# Mutating an antibody Fv against an Acidovorax lysozyme inhibitor domain protein

The target was a C-type lysozyme inhibitor domain-containing protein from an unclassified Acidovorax, possibly a single domain of it. Its site combined several strands with neighbouring loops.

Target sequence: MQRVTTYACDRGPMLVVHWPAQPDGPALLEMNGRTVPLQPERVASGFGYGDGGTYIRGKGNTMYMHTPRALRVNCEAR

Starting Fv: VH: QVQLQQWGAGLLKPSETLSLTCGVYGESLSGYLYSWVRQPPGKRLEWIGEIDSNGNTNYHPSLKSRVTISLDMSKNQFSLNLTSVTAADTAVYFCARVPLFNPNDEDPWGQGTLVTVSS VL: DIQMTQSPSFVSASVGDRVTITCRASQGDDLSLAWYQQKPGKAPKLVIYATSKLESGVPSRFSGSGSGTEFTLTISSLQPEDFATYYCQHHDKYYSFGQGTKLEIK

Predicted starting complex, target first:
């Protein structure tokens, strides 16, 4: 069973993250009914996942998302 | 196929309020972000702000005190108001959909509206 | 606030030439750096995102590179439709655009 967290963001749609079962596996970012696989990235603390354009970073109940052409959105787990 | 078309008055006097509207055709506003960007003649692009389908906004700090971006879901439109205009606000104004999530999503811009603030 | 400085401001080139345009950011994340093409009277079009990734439908003669605070856009063999003004753009808290590089036919 894969852990899932739903995030509410300061702008944009709800984001749903499907966390990998293996530590080195991809996270699946779901938004607007679409799913984007993100690979683990090295971070000092918390989590980081990206695909070379879109990335998420977070710790505890907070996360932010960056996309190639859009401003960062700041999100909290619900 | 999503398209953006914009309209509003293009000639203003100092101290008036700039008011532009952008209509979104072919898709619902729901689930996306929309923005306004301006370009003074011969100068660089300047981002003004953005709004999501729930009405949450983010404005450039240099314009925040004068700008309001609003959204009307029933008309599938969003708008820009910029108060107390001066000659420095003369620019071509563009509306755009923010290309966030899907690399296959279209990222249309409106056709642009030249707004001139006269004396 | 991120300041974007492009060089050169103006390029005169012939069809078939290689052209390189440079953008310096006062600070930044190279994954957030984009290049836009704008023709007169038209809205900008995205060419490169995330420093080096081609936007869908953009010809492979366009390429981007760079890291840290210095980035380049290269057109390997200039075509007539490539004459336009090019802007680099960085985003974090809000969008920051370079002043533009106008690419004209020699």

Binder residues carry H: for the heavy chain or L: for the light chain, and target residues have no prefix. Numbering is sequential along each chain and follows no antibody scheme.

The site included the loop from D10 to P13, the pair M31 and N32, and the stretch from Y64 to N74, along with Y55. At the start, CDR-H2 faced R11 and G12, CDR-H3 reached M31 and R69, and CDR-L3 lay along H66 to R72.

All structures and changes in binding described here were computed from predicted interfaces, and none was measured. Each trial was made on the current lead, initially the starting Fv.

## Trial 1: H:D52I

H:D52, in CDR-H2, formed a hydrogen bond to the backbone of G12. With isoleucine there, the modelled interface deteriorated sharply, and the mutation was dropped. No reliable pose emerged, but isoleucine's side chain cannot hydrogen-bond, so a polar anchor was probably lost.

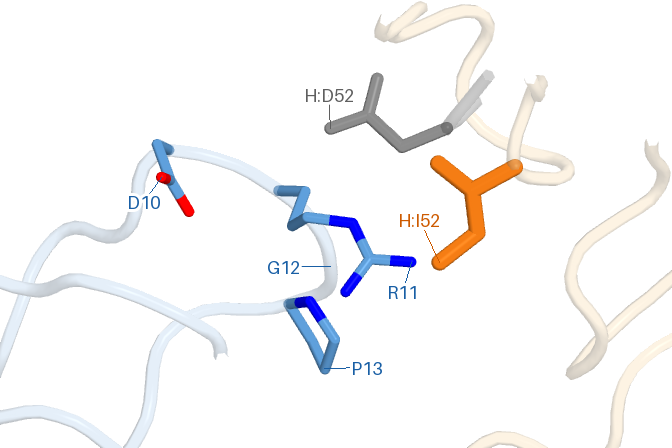
H:D52I beside R11, G12 and P13, with the old side chain gray, the new one orange and target residues blue. The close-ups each come from a single predicted structure, whose polar contacts are dashed; the text goes by what most predictions agree on, which may be fewer bonds.

## Trial 2: H:N58D

Aspartate replaced H:N58, a CDR-H2 residue resting against R11. The predicted effect was neutral, and the current lead stayed. H:D58 kept the packing and added a salt bridge, which may have offered little because R11 was already paired with H:E50.

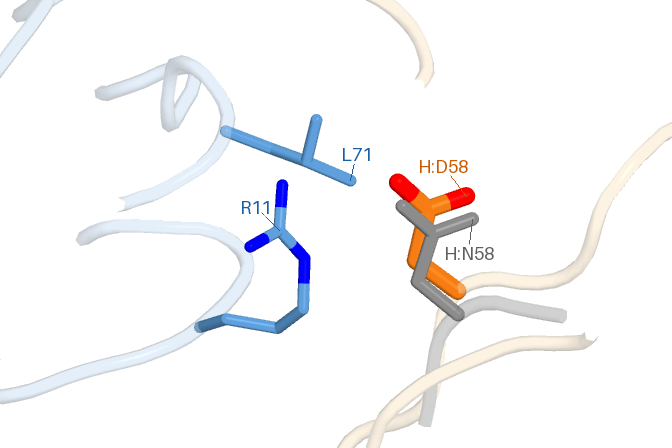
H:N58D with target residues R11 and L71.

## Trial 3: L:K53L

L:K53, in CDR-L2, had no consistent contact with the target. Changing it to leucine was expected to reduce affinity, so lysine remained. The variant could not be placed with confidence, and the contacts do not explain the loss.

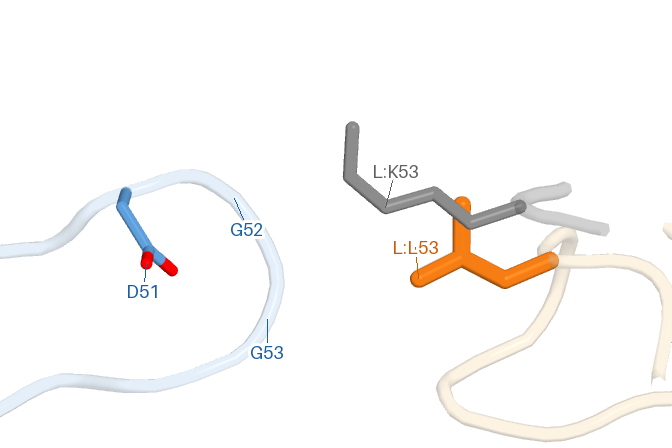
L:K53L with the target's D51, G52 and G53.

## Trial 4: H:E50V

This mutation put valine at H:E50 in CDR-H2, where glutamate lay against R11 and formed a salt bridge with it. The modelled interaction got much weaker, and glutamate was retained. The pose was uncertain, but a short, nonpolar side chain would probably leave R11 without its charge partner.

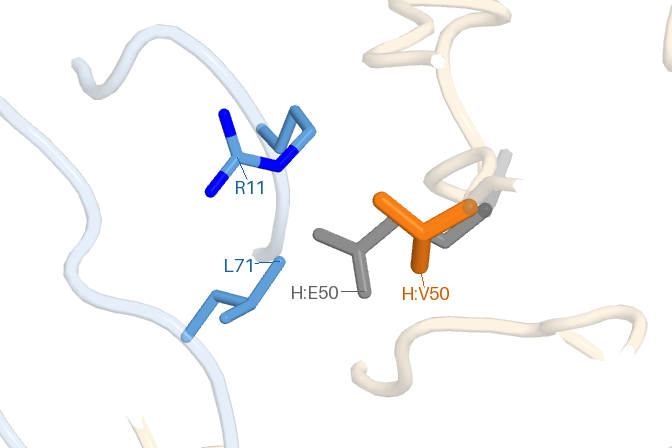
H:E50V near R11 and L71, with the variant laid onto the earlier design's pose.

## Trial 5: L:Y49L

The framework residue L:Y49 leaned on P68 and R69. With leucine in its place, the modelled interface improved, and this variant became the current lead. L:L49 kept only the P68 contact, while H:F101 gained one with R34. A smaller side chain may have let the target loop settle more comfortably.

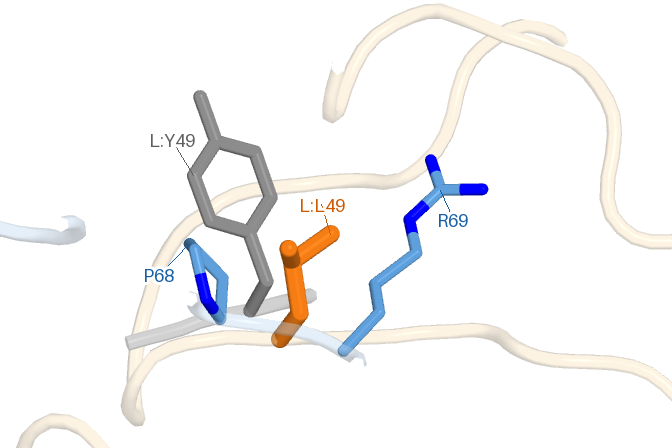
L:Y49L beside P68 and R69.

## Trial 6: H:E50Y, H:V98M and L:D29Y

Three residues changed together: H:E50, the partner of R11, to tyrosine; H:V98, touching A70 from CDR-H3, to methionine; and L:D29, hydrogen-bonded to Y55 from CDR-L1, to tyrosine. The predicted effect was negative, and none was kept.

H:Y50 touched R11 and L71, with a hydrogen bond to R11 replacing the salt bridge. The other two new residues made no lasting contact, and the bond from H:D52 to G12 was among the contacts lost elsewhere. Poorer charge pairing may have contributed, but no single mutation can be blamed.

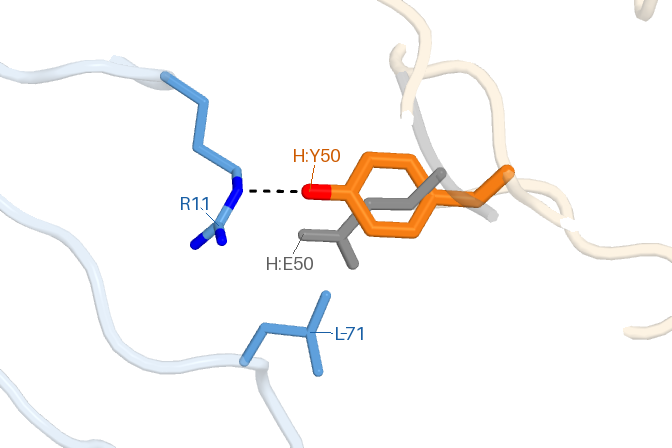
H:E50Y beside R11 and L71.

## Trial 7: H:D52F, L:S32D and L:D92G

H:D52, bonded to G12, became phenylalanine, and L:S32, grazing H66 from CDR-L1, became aspartate. Glycine replaced L:D92 in CDR-L3, which held R72 through a salt bridge and a backbone hydrogen bond. Together they were expected to reduce affinity greatly and were discarded. No dependable pose was found. Removing two polar anchors at once is a plausible cause, although their effects cannot be separated.

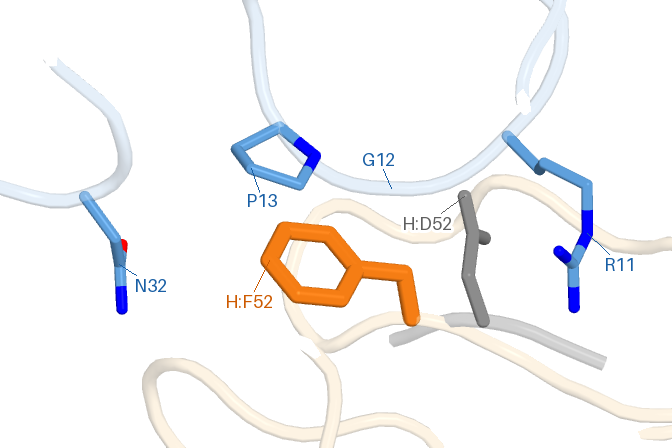
H:D52F with R11, G12, P13 and N32.

## Trial 8: H:D52Y

Tyrosine was tried alone at H:D52, which touched G12 and bonded to its backbone. The modelled interaction got weaker, leaving the current lead unchanged. H:Y52 lay over G12 and P13 and hydrogen-bonded to N32. In this pose, those contacts apparently did not repay the lost backbone bond.

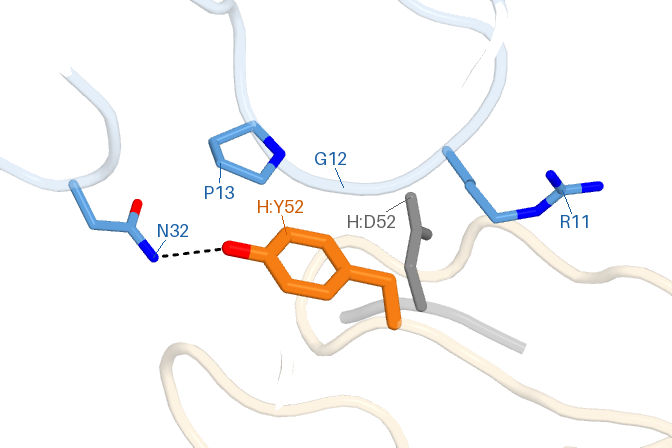
H:D52Y among R11, G12, P13 and N32.

## Trial 9: L:Y95E

L:Y95, in CDR-L3, rested on L71 and hydrogen-bonded to the backbones of R69 and L71. Replacing it with glutamate was expected to enhance affinity, and the mutation joined L:Y49L in the current lead.

L:E95 formed a salt bridge with R11, and the pose shifted. L:D30 reached Y64, L:H91 gained a backbone hydrogen bond with R72, and L:D92 came near the like-charged D10. Meanwhile H:W47 left L71, H:N58 left R11, and H:D52 lost its bond to G12. A second acidic partner for R11, together with the new seating, probably outweighed those losses.

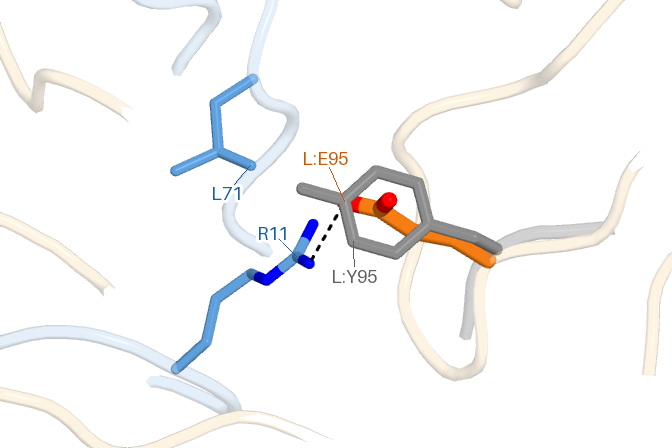
L:Y95E near R11 and L71, with the old binder laid onto the new pose.

## Trial 10: H:F101L

Leucine replaced H:F101, the CDR-H3 residue pressed against M31. The predicted effect was strongly negative, so phenylalanine stayed. The variant had no trustworthy pose. Although also hydrophobic, leucine may lack the reach and broad face needed to cover this patch.

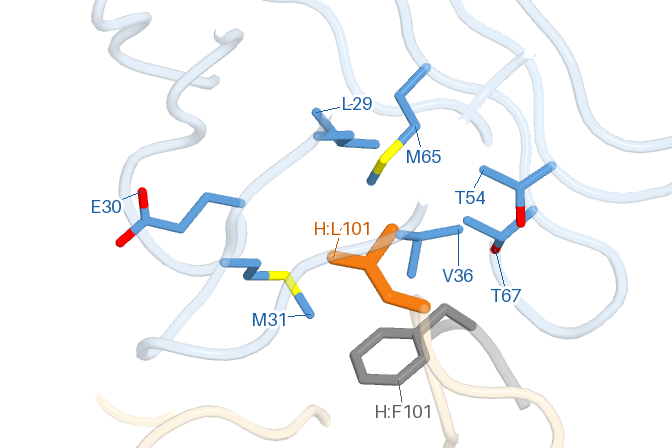
H:F101L with M31 and nearby target residues, including V36, M65 and T67.

## Trial 11: L:D92N

L:D92 lay against R72 in a salt bridge, hydrogen-bonded to N74 and sat close to D10. With asparagine there, the modelled interface deteriorated severely, and the mutation was rejected. L:N92 only brushed R11, R72 and N74. Since the two side chains are similar in size, pairing with R72 probably mattered far more than any repulsion from D10.

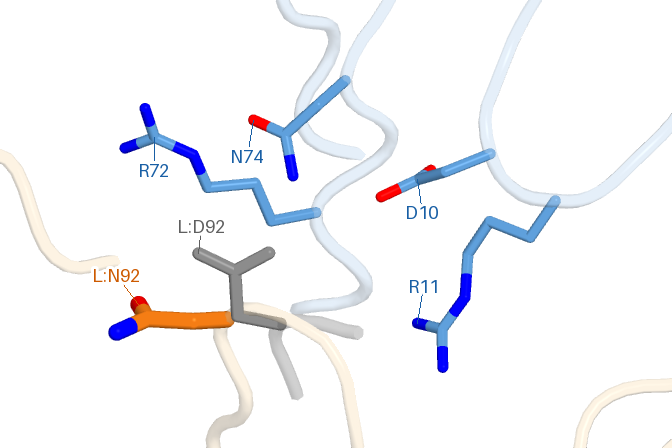
L:D92N among D10, R11, R72 and N74.

## Trial 12: H:L33R, H:P99L and H:F101M

Arginine replaced H:L33 in CDR-H1, which lightly touched R11, G12 and L71. In CDR-H3, H:P99, against R69, became leucine, and H:F101, against M31, became methionine. The modelled interaction got far weaker, and all three were dropped. Without a reliable pose, the cause remained open: positive charge near R11, altered loop shape and loss of the aromatic ring were all candidates.

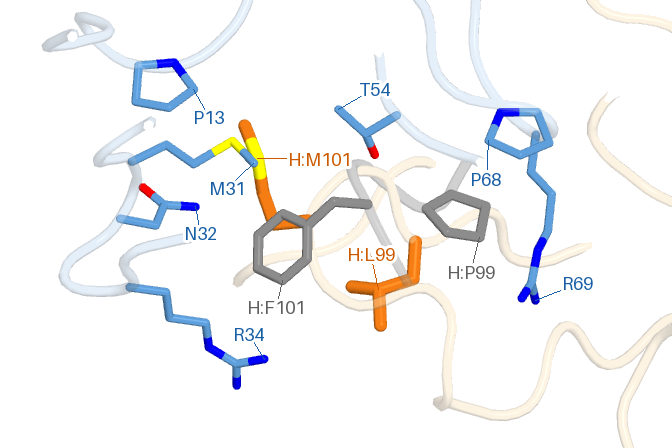
H:F101M and H:P99L with target residues including P13, M31, P68 and R69.

## Trial 13: H:N58Y

In the current lead, H:N58 hydrogen-bonded to the backbone of D10. Tyrosine here had a negative predicted effect and was not carried forward. H:Y58 rested on R11 instead, and L:D92 was no longer close to D10. The position may suit a short polar side chain, consistent with its earlier tolerance of aspartate.

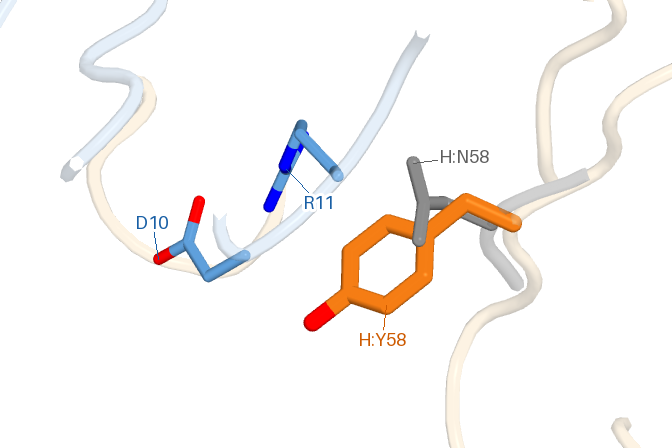
H:N58Y near D10 and R11, with the old binder laid onto the new pose.

## Trial 14: H:L33W

H:L33, with its glancing contacts to R11, G12 and L71, was changed to tryptophan. The modelled interface deteriorated, and leucine remained. H:W33 packed against all three, plus P13 and V73, so contact gains alone do not explain the result. Its bulk may have disturbed the fit around R11.

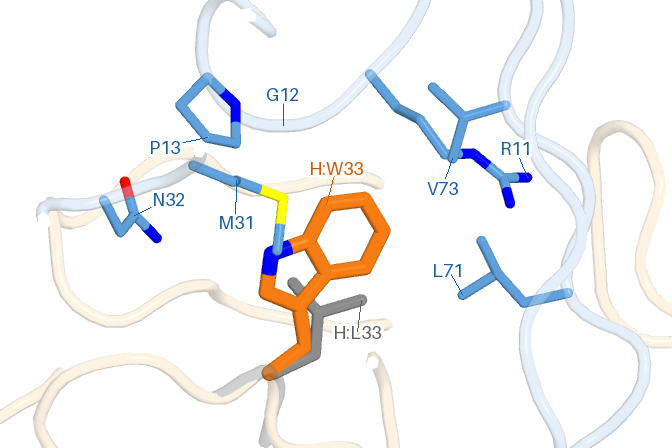
H:L33W near R11, G12, P13, L71 and V73, with the old binder laid onto the new pose.

## Trial 15: H:D52Y, L:S32A and L:L49D

H:D52, by now only skimming G12 and P13, became tyrosine. L:S32, grazing H66 and A70, became alanine, and L:L49, now against R69, became aspartate. The modelled interaction got stronger, and all three entered the current lead.

L:D49 kept the R69 contact and added a salt bridge, while L:A32 remained marginal. H:Y52 made the same contacts with G12, P13 and N32 as in trial 8, but this time there was no G12 hydrogen bond to give up. That difference and the new charge pair may both have helped, though the trial isolated neither.

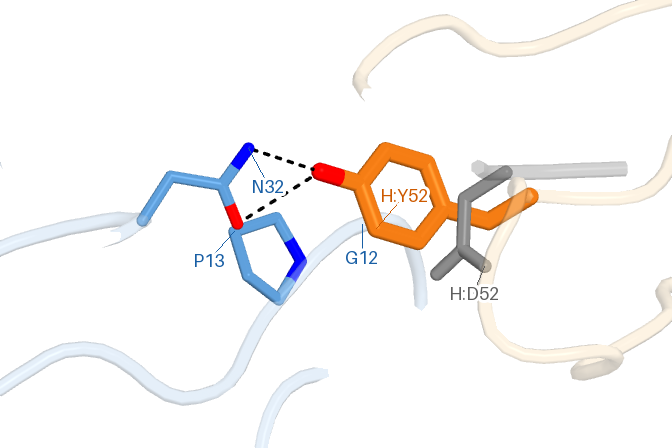
H:D52Y beside G12, P13 and N32.

## Trial 16: L:E95Y

This mutation restored the original tyrosine at L:E95, which lay against R11 in a salt bridge. The reversal was expected to reduce affinity, so glutamate stayed. L:Y95 touched R11 and L71, and H:L33, H:L100 and L:K93 gained contacts with one or the other. These apparently could not replace the salt bridge, in agreement with trial 9.

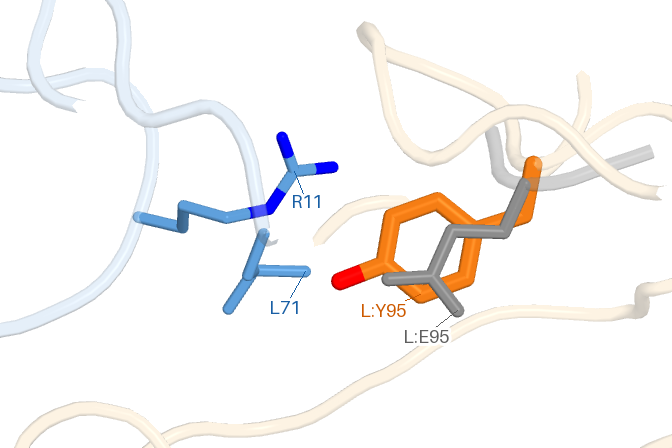
L:E95Y beside R11 and L71.

## The final design: H:D52Y, L:S32A, L:Y49D and L:Y95E

The best design came from trial 15. Its modelled interface was greatly improved over the start and was predicted with moderate confidence.

Final Fv: VH: QVQLQQWGAGLLKPSETLSLTCGVYGESLSGYLYSWVRQPPGKRLEWIGEIYSNGNTNYHPSLKSRVTISLDMSKNQFSLNLTSVTAADTAVYFCARVPLFNPNDEDPWGQGTLVTVSS VL: DIQMTQSPSFVSASVGDRVTITCRASQGDDLALAWYQQKPGKAPKLVIDATSKLESGVPSRFSGSGSGTEFTLTISSLQPEDFATYYCQHHDKYESFGQGTKLEIK

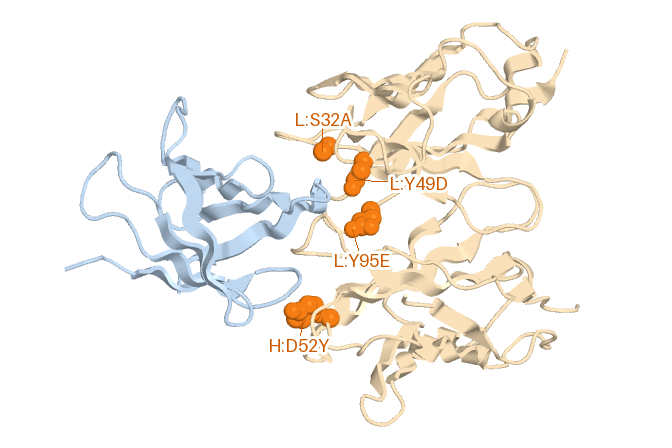
The final complex, with the target pale blue, the binder pale orange and side chains that differ from the start as orange spheres.

## What this target wants from a binder

Above all, the predictions favored acidic partners for three target arginines: H:E50 and L:E95 for R11, L:D92 for R72, and H:D107, L:E55 and L:D49 for R69. Single mutations supported the R11 and R72 pairings, whereas the case for R69 rested on contacts and a combined trial. Placement mattered, since an extra acid at H:58 brought no predicted gain in the starting pose.

Around these charges, the predictions favored phenylalanine over leucine at H:101 against M31, and a short polar residue at H:58. L:H91 along A70 to R72, and L:D30 against Y55 and Y64, also contributed contacts but were never mutated. The preference at H:52 appeared to depend on context: aspartate while it bonded to G12, with tyrosine accepted alongside other mutations after the pose shifted.

The predictions disfavored removing the charge from H:E50, L:D92 or L:E95, placing bulky aromatics at H:33 or H:58, and putting leucine at L:53. Extra packing generally did not make up for a lost salt bridge or backbone hydrogen bond.